The target was the uncharacterized Arabidopsis thaliana protein At4g17700: MEEYEFLVRVREAGGFDIEHLMDTKPSSCVIGCREFDNNDDYNAHIVLFARMGIHKYNMIQGTNLQLSCVEKYNYRSPRVYSAFYITLIAKDPDACNSLVTFQTRVVEEGFNMTKLSCNIARPKPGPQENAALPRHSVDLEPVDVFYKGSLPEWPPEDAFNDNI

The starting binder was an antibody Fv: VH: EVQLVESGGGVVQPGRSLRLSCSASGFRFSDWAMSWVRQAPGKGLEWVAYIKHEGSSKYYADSVKGRFTISRDNSKNTLFLQMDSLRPEDTGVYFCAREIDYQWFDYWGQGTPVTVSS VL: DIQMTQSPSSLSASVGDRVTITCRASQGIYQYLTWYQQTPGKAPKLLIYDASTLETGVPSRFSGSGSGTDYTFTISSLQPEDIATYYCQQYYNLPYTFGQGTKLQIT

Structure prediction before any mutation:
């Protein structure tokens, strides 16, 4: 299978639930699937991106979802562009602390410039909604203020003490 | 700053050949996929050909398949388009464009004009 | 091949007006869509990718939205420098295909 053909299948699946495709992935493809591991140094970046997605959704929708845990993430990282498709569990205090599976896509761009965008932030849709899934495609307004280069070593919700 | 400069366009008769070049600077050319995109006079944009950063994969629009060959020389930061068996419908401005693998074109050259007429 | 149809093909508006251009795909493209600006005699310039994300340095008066087959490009307050032809492009699948363009003029 050619790389672009695999990429089309990933795109058609929406990017979040692609484990069933991975046995057909060409060796040249830069797409990875990860289960979230609490002991990985990578955790801080993924947790930060997850919180940014939830925060953006809360601002747009007037909700108060809180991150409970990250379940998994998929990434595509061609050199100057990294896209993260993060599946997480959020808690809704306004619905008796009910749990909701939530999806967010966060993109990091640039060699000399850090730009972080969140263009999907939503509760996981039902099984029949993949073909035309809407995106909440707004850059996080304070993202450039929060990022001053490489990602912070420590991912506080809003306290950015970057040692870069 | 990223710069892409096309050359090698001109006026030719149908059935003849041209070789276009695109000289790249201001970025690491060998890290980027590249495409050619053309624009007929007074018309819209048409993608022509794609080449992966190391030249391992090449794709062509059906309208040029078998006649055009995309190539690159990463040691010289140069992209090429060999255009054989030219037809009047190949007339247009040819742009060299940089892309993030199978996505969008974030930088374009200024284009080189090609006219195929008798 | 995925066909991209833009509407309108040309448009006149006054400085300060809100301008809306639409792009329809012949099948769902999952928001894998870009908008380009081309001023006369120049190369296209990327404005918007992923249907709604502004490229760095692009003024905030430009925006994009849409899903499925229907996509919209908006200039919230038209400026004199916005005279151009605008193109949508899908990158969901090869071949990449462009809309036919929308020529924007100022009265």
């Amino acid at each position: 299978m050619e790389e672009y053909e695999f990429l089309v299948r990933v795109r058609e699946a929406g990017g979040f639930d692609i484990e069933h495709l991975m046995d057909t992935k060409p060796s040249s493809c830069v797409i990875g699937c990860r289960e979230f591991d609490n002991n990985d140094d990578y955790n801080a970046h993924i947790v930060l991106f997850a919180r940014m997605g939830i925060h953006k959704y809360n601002m747009i929708q007037g909700t108060n979802l809180q991150l409970s845990c990250v379940e998994k993430y998929n990434y595509r990282s061609p050199r100057v562009y990294s896209a993260f498709y993060i599946t997480l569990i959020a808690k809704d205090p306004d619905a008796c602390n009910s749990l909701v599976t939530f999806q967010t896509r966060v993109v990091e761009e640039g060699f000399n410039m850090t730009k972080l965008s969140c263009n999907i932030a939503r509760p996981k849709p039902g099984p029949q909604e993949n073909a035309a899934l809407p995106r909440h495609s707004v850059d996080l307004e304070p993202v450039d203020v929060f990022y001053k280069g490489s990602l912070p070593e420590w991912p506080p919700e809003d306290a950015f003490n970057d040692n870069i | 700053e990223v710069q892409l400069v096309e050359s090698g366009g001109g006026v030719v008769q149908p059935g003849r050949s041209l070789r276009l070049s695109c000289s790249a600077s201001g970025f690491r050319f060998s890290d980027w996929a590249m495409s050619w995109v053309r624009q007929a006079p007074g018309k819209g944009l048409e993608w022509v050909a794609y080449i992966k950063h190391e030249g391992s994969s090449k794709y062509y629009a059906d309208s040029v398949k078998g006649r055009f060959t995309i190539s690159r020389d990463n040691s010289k930061n140069t992209l090429f388009l060999q255009m054989d068996s030219l037809r009047p419908e190949d007339t247009g401005v040819y742009f060299c464009a940089r892309e993030i693998d199978y996505q969008w074109f974030d930088y374009w050259g200024q284009g080189t004009p090609v006219t195929v007429s008798s | 091949d995925i066909q991209m149809t833009q509407s309108p093909s040309s448009l006149s508006a006054s400085v300060g007006d809100r301008v809306t251009i639409t792009c329809r795909a012949s099948q769902g493209i999952y928001q894998y869509l870009t908008w380009y600006q081309q001023t006369p005699g120049k190369a296209p310039k990327l404005l918007i990718y992923d249907a709604s994300t502004l490229e760095t340095g692009v003024p905030s008066r430009f925006s994009g939205s849409g899903s499925g087959t229907d996509y919209t490009f908006t200039i919230s307050s038209l400026q004199p420098e916005d005279i151009a032809t605008y193109y949508c492009q899908q990158y969901y699948n090869l071949p990449y295909t462009f809309g036919q363009g929308t020529k924007l003029q100022i009265t």

The site combined a helical face (E3, Y4, L7, V8, R11, E12) and the preceding E2, a basic and hydrophobic stretch from R76 to Y81, and strand residues including V107 and E109. Binder residues carry H: or L: for heavy or light chain, target residues have no prefix, and numbering is sequential along each chain. All complexes were modeled, so both contacts and outcomes are predictions rather than measurements.

## Design 1

H:S57->Y with L:N93->V scored below the starting design, which remained the parent. H:S57 in CDR-H2 had no stable contact, while L:N93 in CDR-L3 rested against V8. The variant could not be placed reliably on the target, so its contacts offered no explanation.

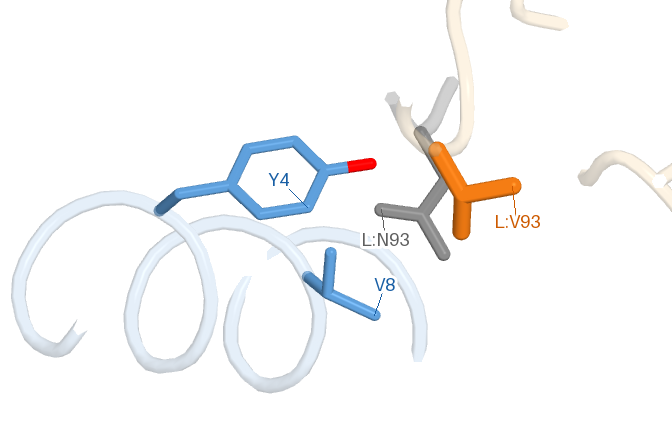
L:N93->V near Y4 and V8, with the old side chain gray, the new one orange and target residues blue. In every panel, a dashed line is a polar contact in that particular model; the text goes by what most predictions agree on, which may be fewer bonds.

## Design 2

H:K52->S scored level with the parent and was not kept. Serine gave up a CDR-H2 salt bridge to E3, but the binder shifted and H:I100 gained packing against P78 and V80, which may have compensated.

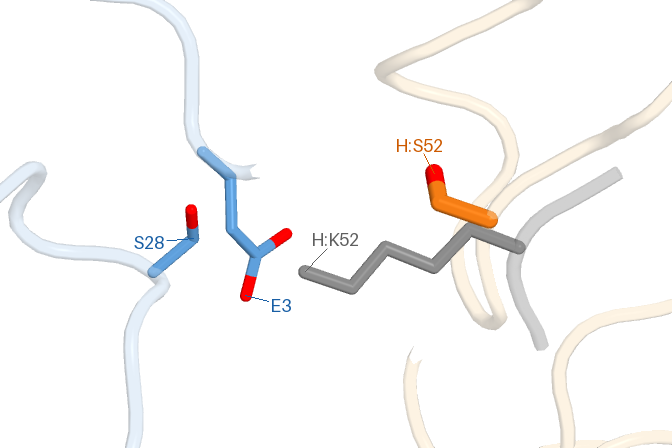
H:K52->S beside target E3 and S28.

## Design 3

H:S57->N with H:Q103->E was favored by the calculation, and both were carried forward. In CDR-H3, glutamine had only grazed R11, R76 and Y81. Glutamate formed a salt bridge with R76, and both hydrogen-bonded to and packed against Y81. H:N57 merely brushed E2, E3 and S28, so the new charge pairing seemed the likelier cause, although neither substitution was tested alone.

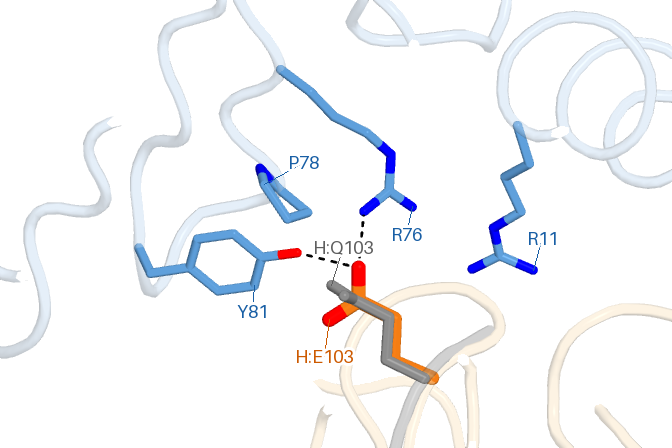
H:Q103->E among target R11, R76, P78 and Y81.

## Design 4

H:W32->I with H:H53->F left predicted affinity about unchanged, and the parent stayed. The smaller isoleucine in CDR-H1 nearly lost contact with V80, while phenylalanine in CDR-H2 kept histidine's contact with R79 and added P78. Loss and gain may have canceled.

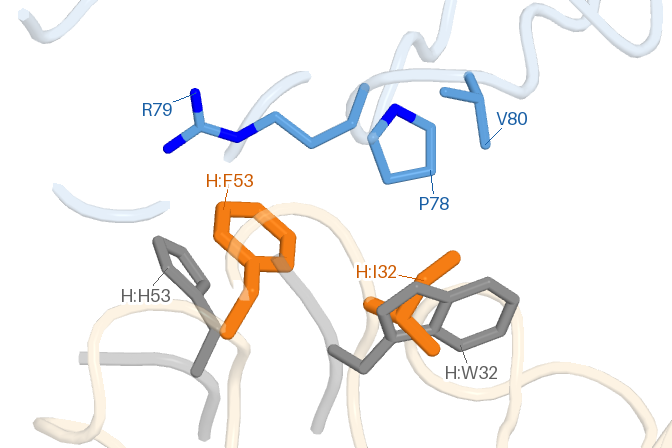
H:H53->F and H:W32->I with target P78, R79 and V80.

## Design 5

The calculation disfavored H:D31->Q with L:N93->M, and both were dropped. Glutamine in CDR-H1 still lay against R79 but lacked aspartate's salt bridge to it, while methionine touched V8 as asparagine had. The lost charge was a plausible cause, though both designs that replaced L:N93 fared worse, so that position may also have mattered.

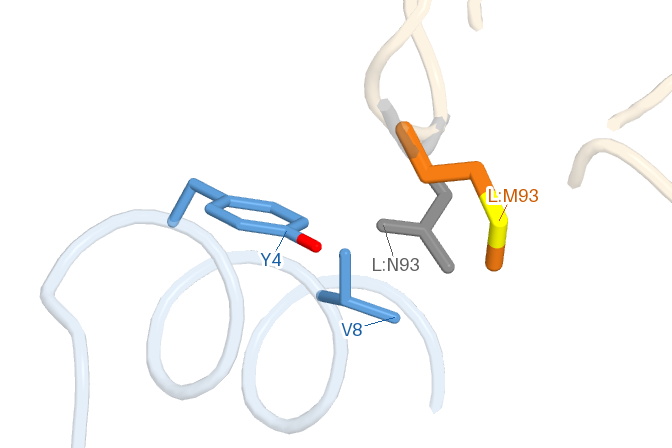
L:N93->M next to target Y4 and V8.

## Design 6

H:H53->Q made little difference to predicted affinity and was not adopted. Glutamine lost the ring's packing against R79, but neighboring H:E54 formed a salt bridge to that arginine, perhaps making up for it.

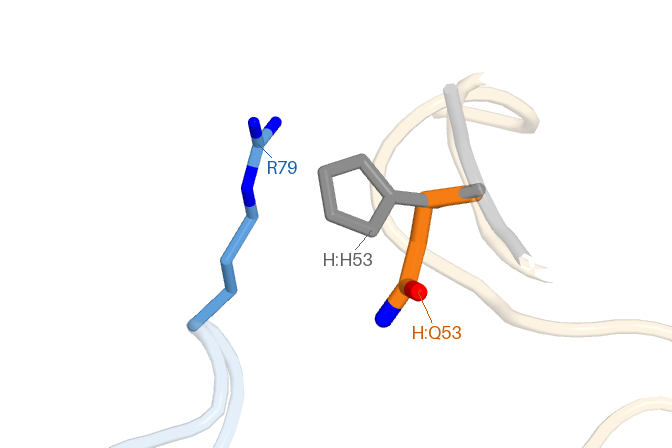
H:H53->Q with target R79.

## Design 7

H:W32->I with H:E103->Q scored far below the parent and was discarded. No dependable binding mode emerged, whereas the parent had held V80 through H:W32, and R76 and Y81 through H:E103. Because H:I32 had been tolerated in design 4, suspicion fell on losing the glutamate, although H:F53 could have masked a cost there.

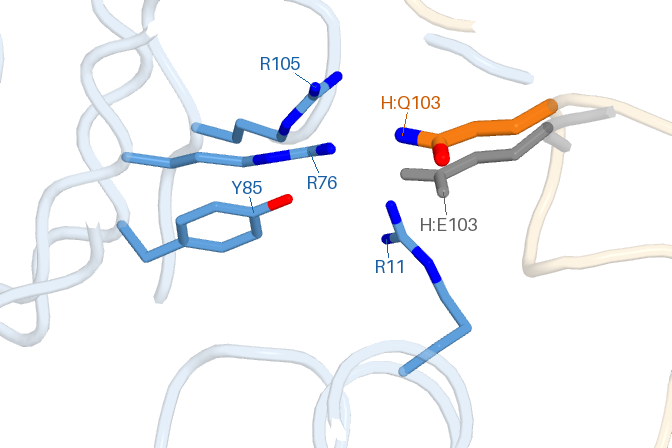
H:E103->Q with target R11, R76, Y85 and R105, the old binder superimposed on the new pose.

## Design 8

H:H53->Y with L:Q31->S was expected to enhance affinity and became the parent. Tyrosine kept a ring against R79. In CDR-L1, serine retained contact with R135 but gave up glutamine's packing on P134 and hydrogen bond to the R135 backbone.

Elsewhere, H:S30 gained a backbone hydrogen bond to R79, H:W104 met Y81, and H:E103 traded its hydrogen bond to Y81 for a salt bridge with R11. These adjustments might explain the gain, which could not be assigned to either substitution.

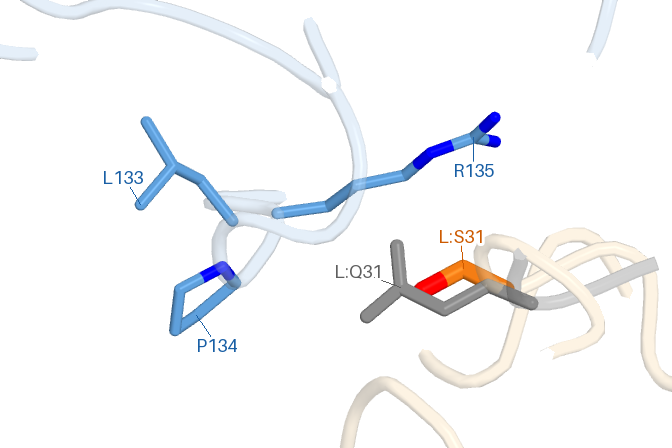
L:Q31->S alongside target L133, P134 and R135.

## Design 9

H:Y102->H was probably disfavored by the calculation, so tyrosine stayed. Histidine preserved this CDR-H3 position's packing against Y4 and L7 and its backbone hydrogen bond to R11, but lost both the hydrogen bond and the packing with E3. Tyrosine's longer reach seemed better suited to spanning the helix.

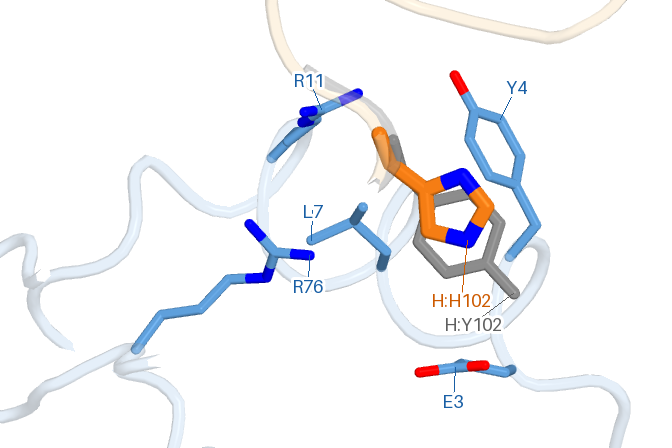
H:Y102->H with target E3, Y4, L7, R11 and R76.

## Design 10

H:I100->F scored about the same as the parent and was set aside. Both side chains lay against V80 and Y81 from CDR-H3, and phenylalanine also reached E109. A nonpolar ring presumably had little to offer that carboxylate.

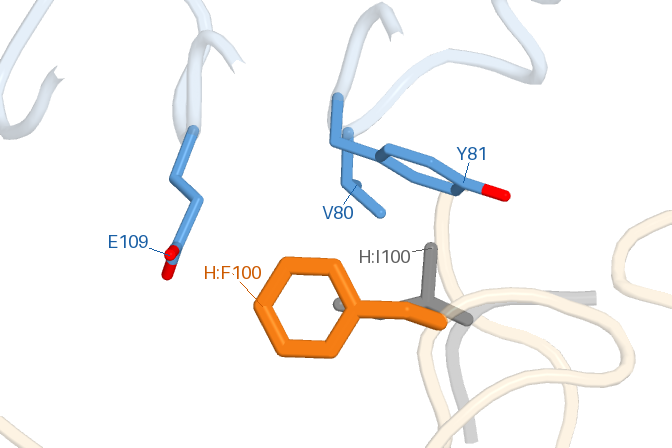
H:I100->F near target V80, Y81 and E109.

## Design 11

With L:Y92->M, expected affinity hardly moved, and the parent was retained. Methionine exchanged contact with V8 for E12 while keeping the packing and backbone hydrogen bond with R11. That bond needs no particular side chain, which may explain the tolerance in CDR-L3.

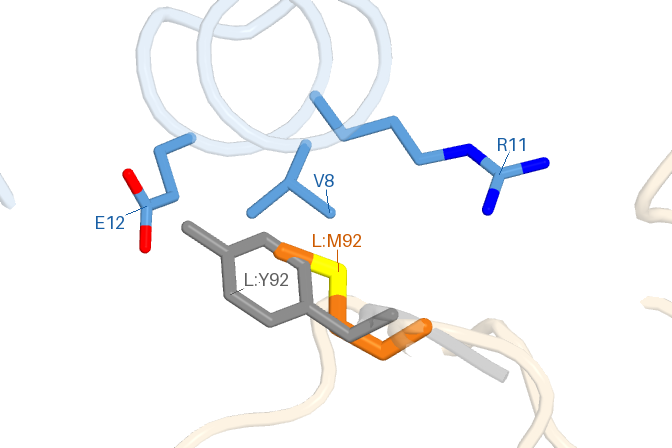
L:Y92->M beside target V8, R11 and E12.

## Design 12

H:I100->R scored above the parent and replaced it. Arginine maintained the packing against V80 and Y81 and added a salt bridge to E109. Since phenylalanine had reached the same residue without benefit, complementary charge was the likely advantage. The gain came despite the loss of salt bridges from H:D31 to R79 and from H:E103 to R11 and R76.

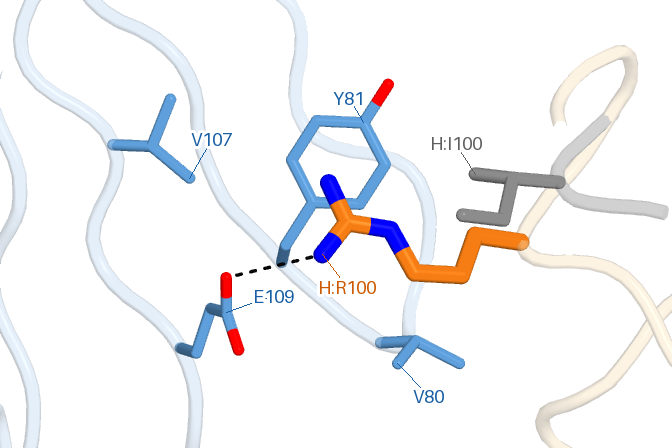
H:I100->R among target V80, Y81, V107 and E109.

## Design 13

H:Y59->K with H:D101->Y was expected to reduce affinity sharply, and neither was kept. In the parent, H:Y59 hydrogen-bonded to E2 and packed against E2 and Y4. H:D101, though close to the like-charged E3, held R76 through a salt bridge and a backbone hydrogen bond, and touched P78. The variant's placement was too uncertain to interpret, but disturbing both patches together may have been too costly.

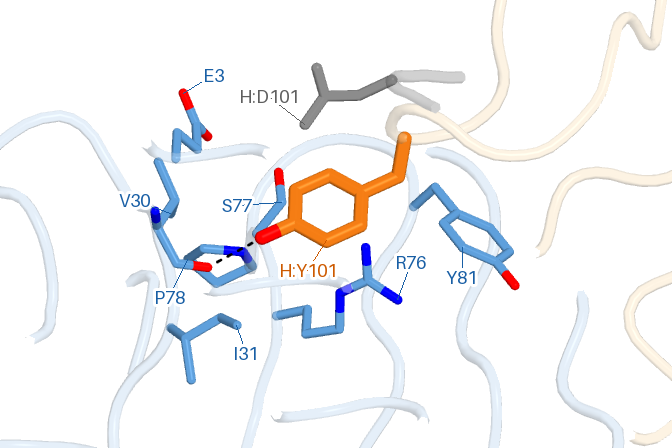
H:D101->Y with surrounding target residues including E3, R76, P78 and Y81.

## Design 14

H:R100->V with L:Y30->I scored below the parent, which stood. Valine packed against P78, V80 and Y81 but could not pair with E109. In CDR-L1, isoleucine contacted H136 and S137, whereas tyrosine had met E12. The result fit a role for the E109 salt bridge without isolating it.

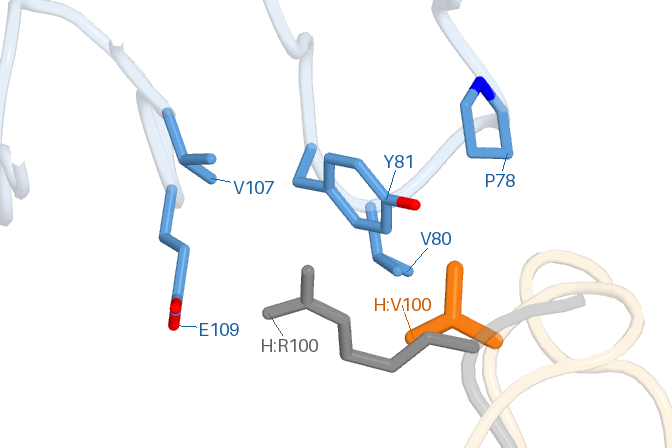
H:R100->V with target P78, V80, Y81, V107 and E109.

## Final design and the target's preferences

The best overall was design 12, which scored far above the start: VH: EVQLVESGGGVVQPGRSLRLSCSASGFRFSDWAMSWVRQAPGKGLEWVAYIKYEGSNKYYADSVKGRFTISRDNSKNTLFLQMDSLRPEDTGVYFCARERDYEWFDYWGQGTPVTVSS VL: DIQMTQSPSSLSASVGDRVTITCRASQGIYSYLTWYQQTPGKAPKLLIYDASTLETGVPSRFSGSGSGTDYTFTISSLQPEDIATYYCQQYYNLPYTFGQGTKLQIT

It carried H:H53->Y, H:S57->N, H:I100->R, H:Q103->E and L:Q31->S.

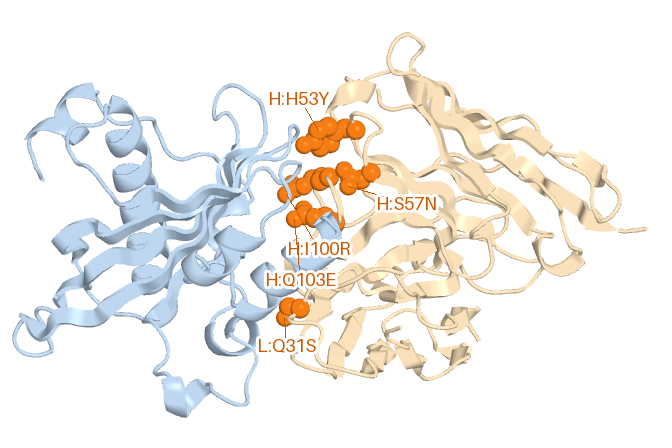
The final complex, with the target pale blue, the binder pale orange and side chains differing from the start as orange spheres.

The predictions favored a CDR-H3 that combined packing with matched charges: arginine at H:100 to cross V80 and Y81 and reach E109, probably tyrosine at H:102 along the helix, and, on evidence from paired substitutions, acidic residues at H:101 and H:103 near R76 and Y81. Around this core, the favored design set H:D31 and H:Y53 against R79, H:W32 against V80, and H:Y59 against E2 and Y4, while the CDR-L3 backbone engaged R11.

Substitutions at H:52, H:53 and L:92 were tolerated, and extra nonpolar bulk at H:100 brought no predicted benefit. The calculations argued against combinations that removed charge at H:31, H:100, H:101 or H:103 or replaced H:Y59 or L:N93, and probably against shortening H:Y102.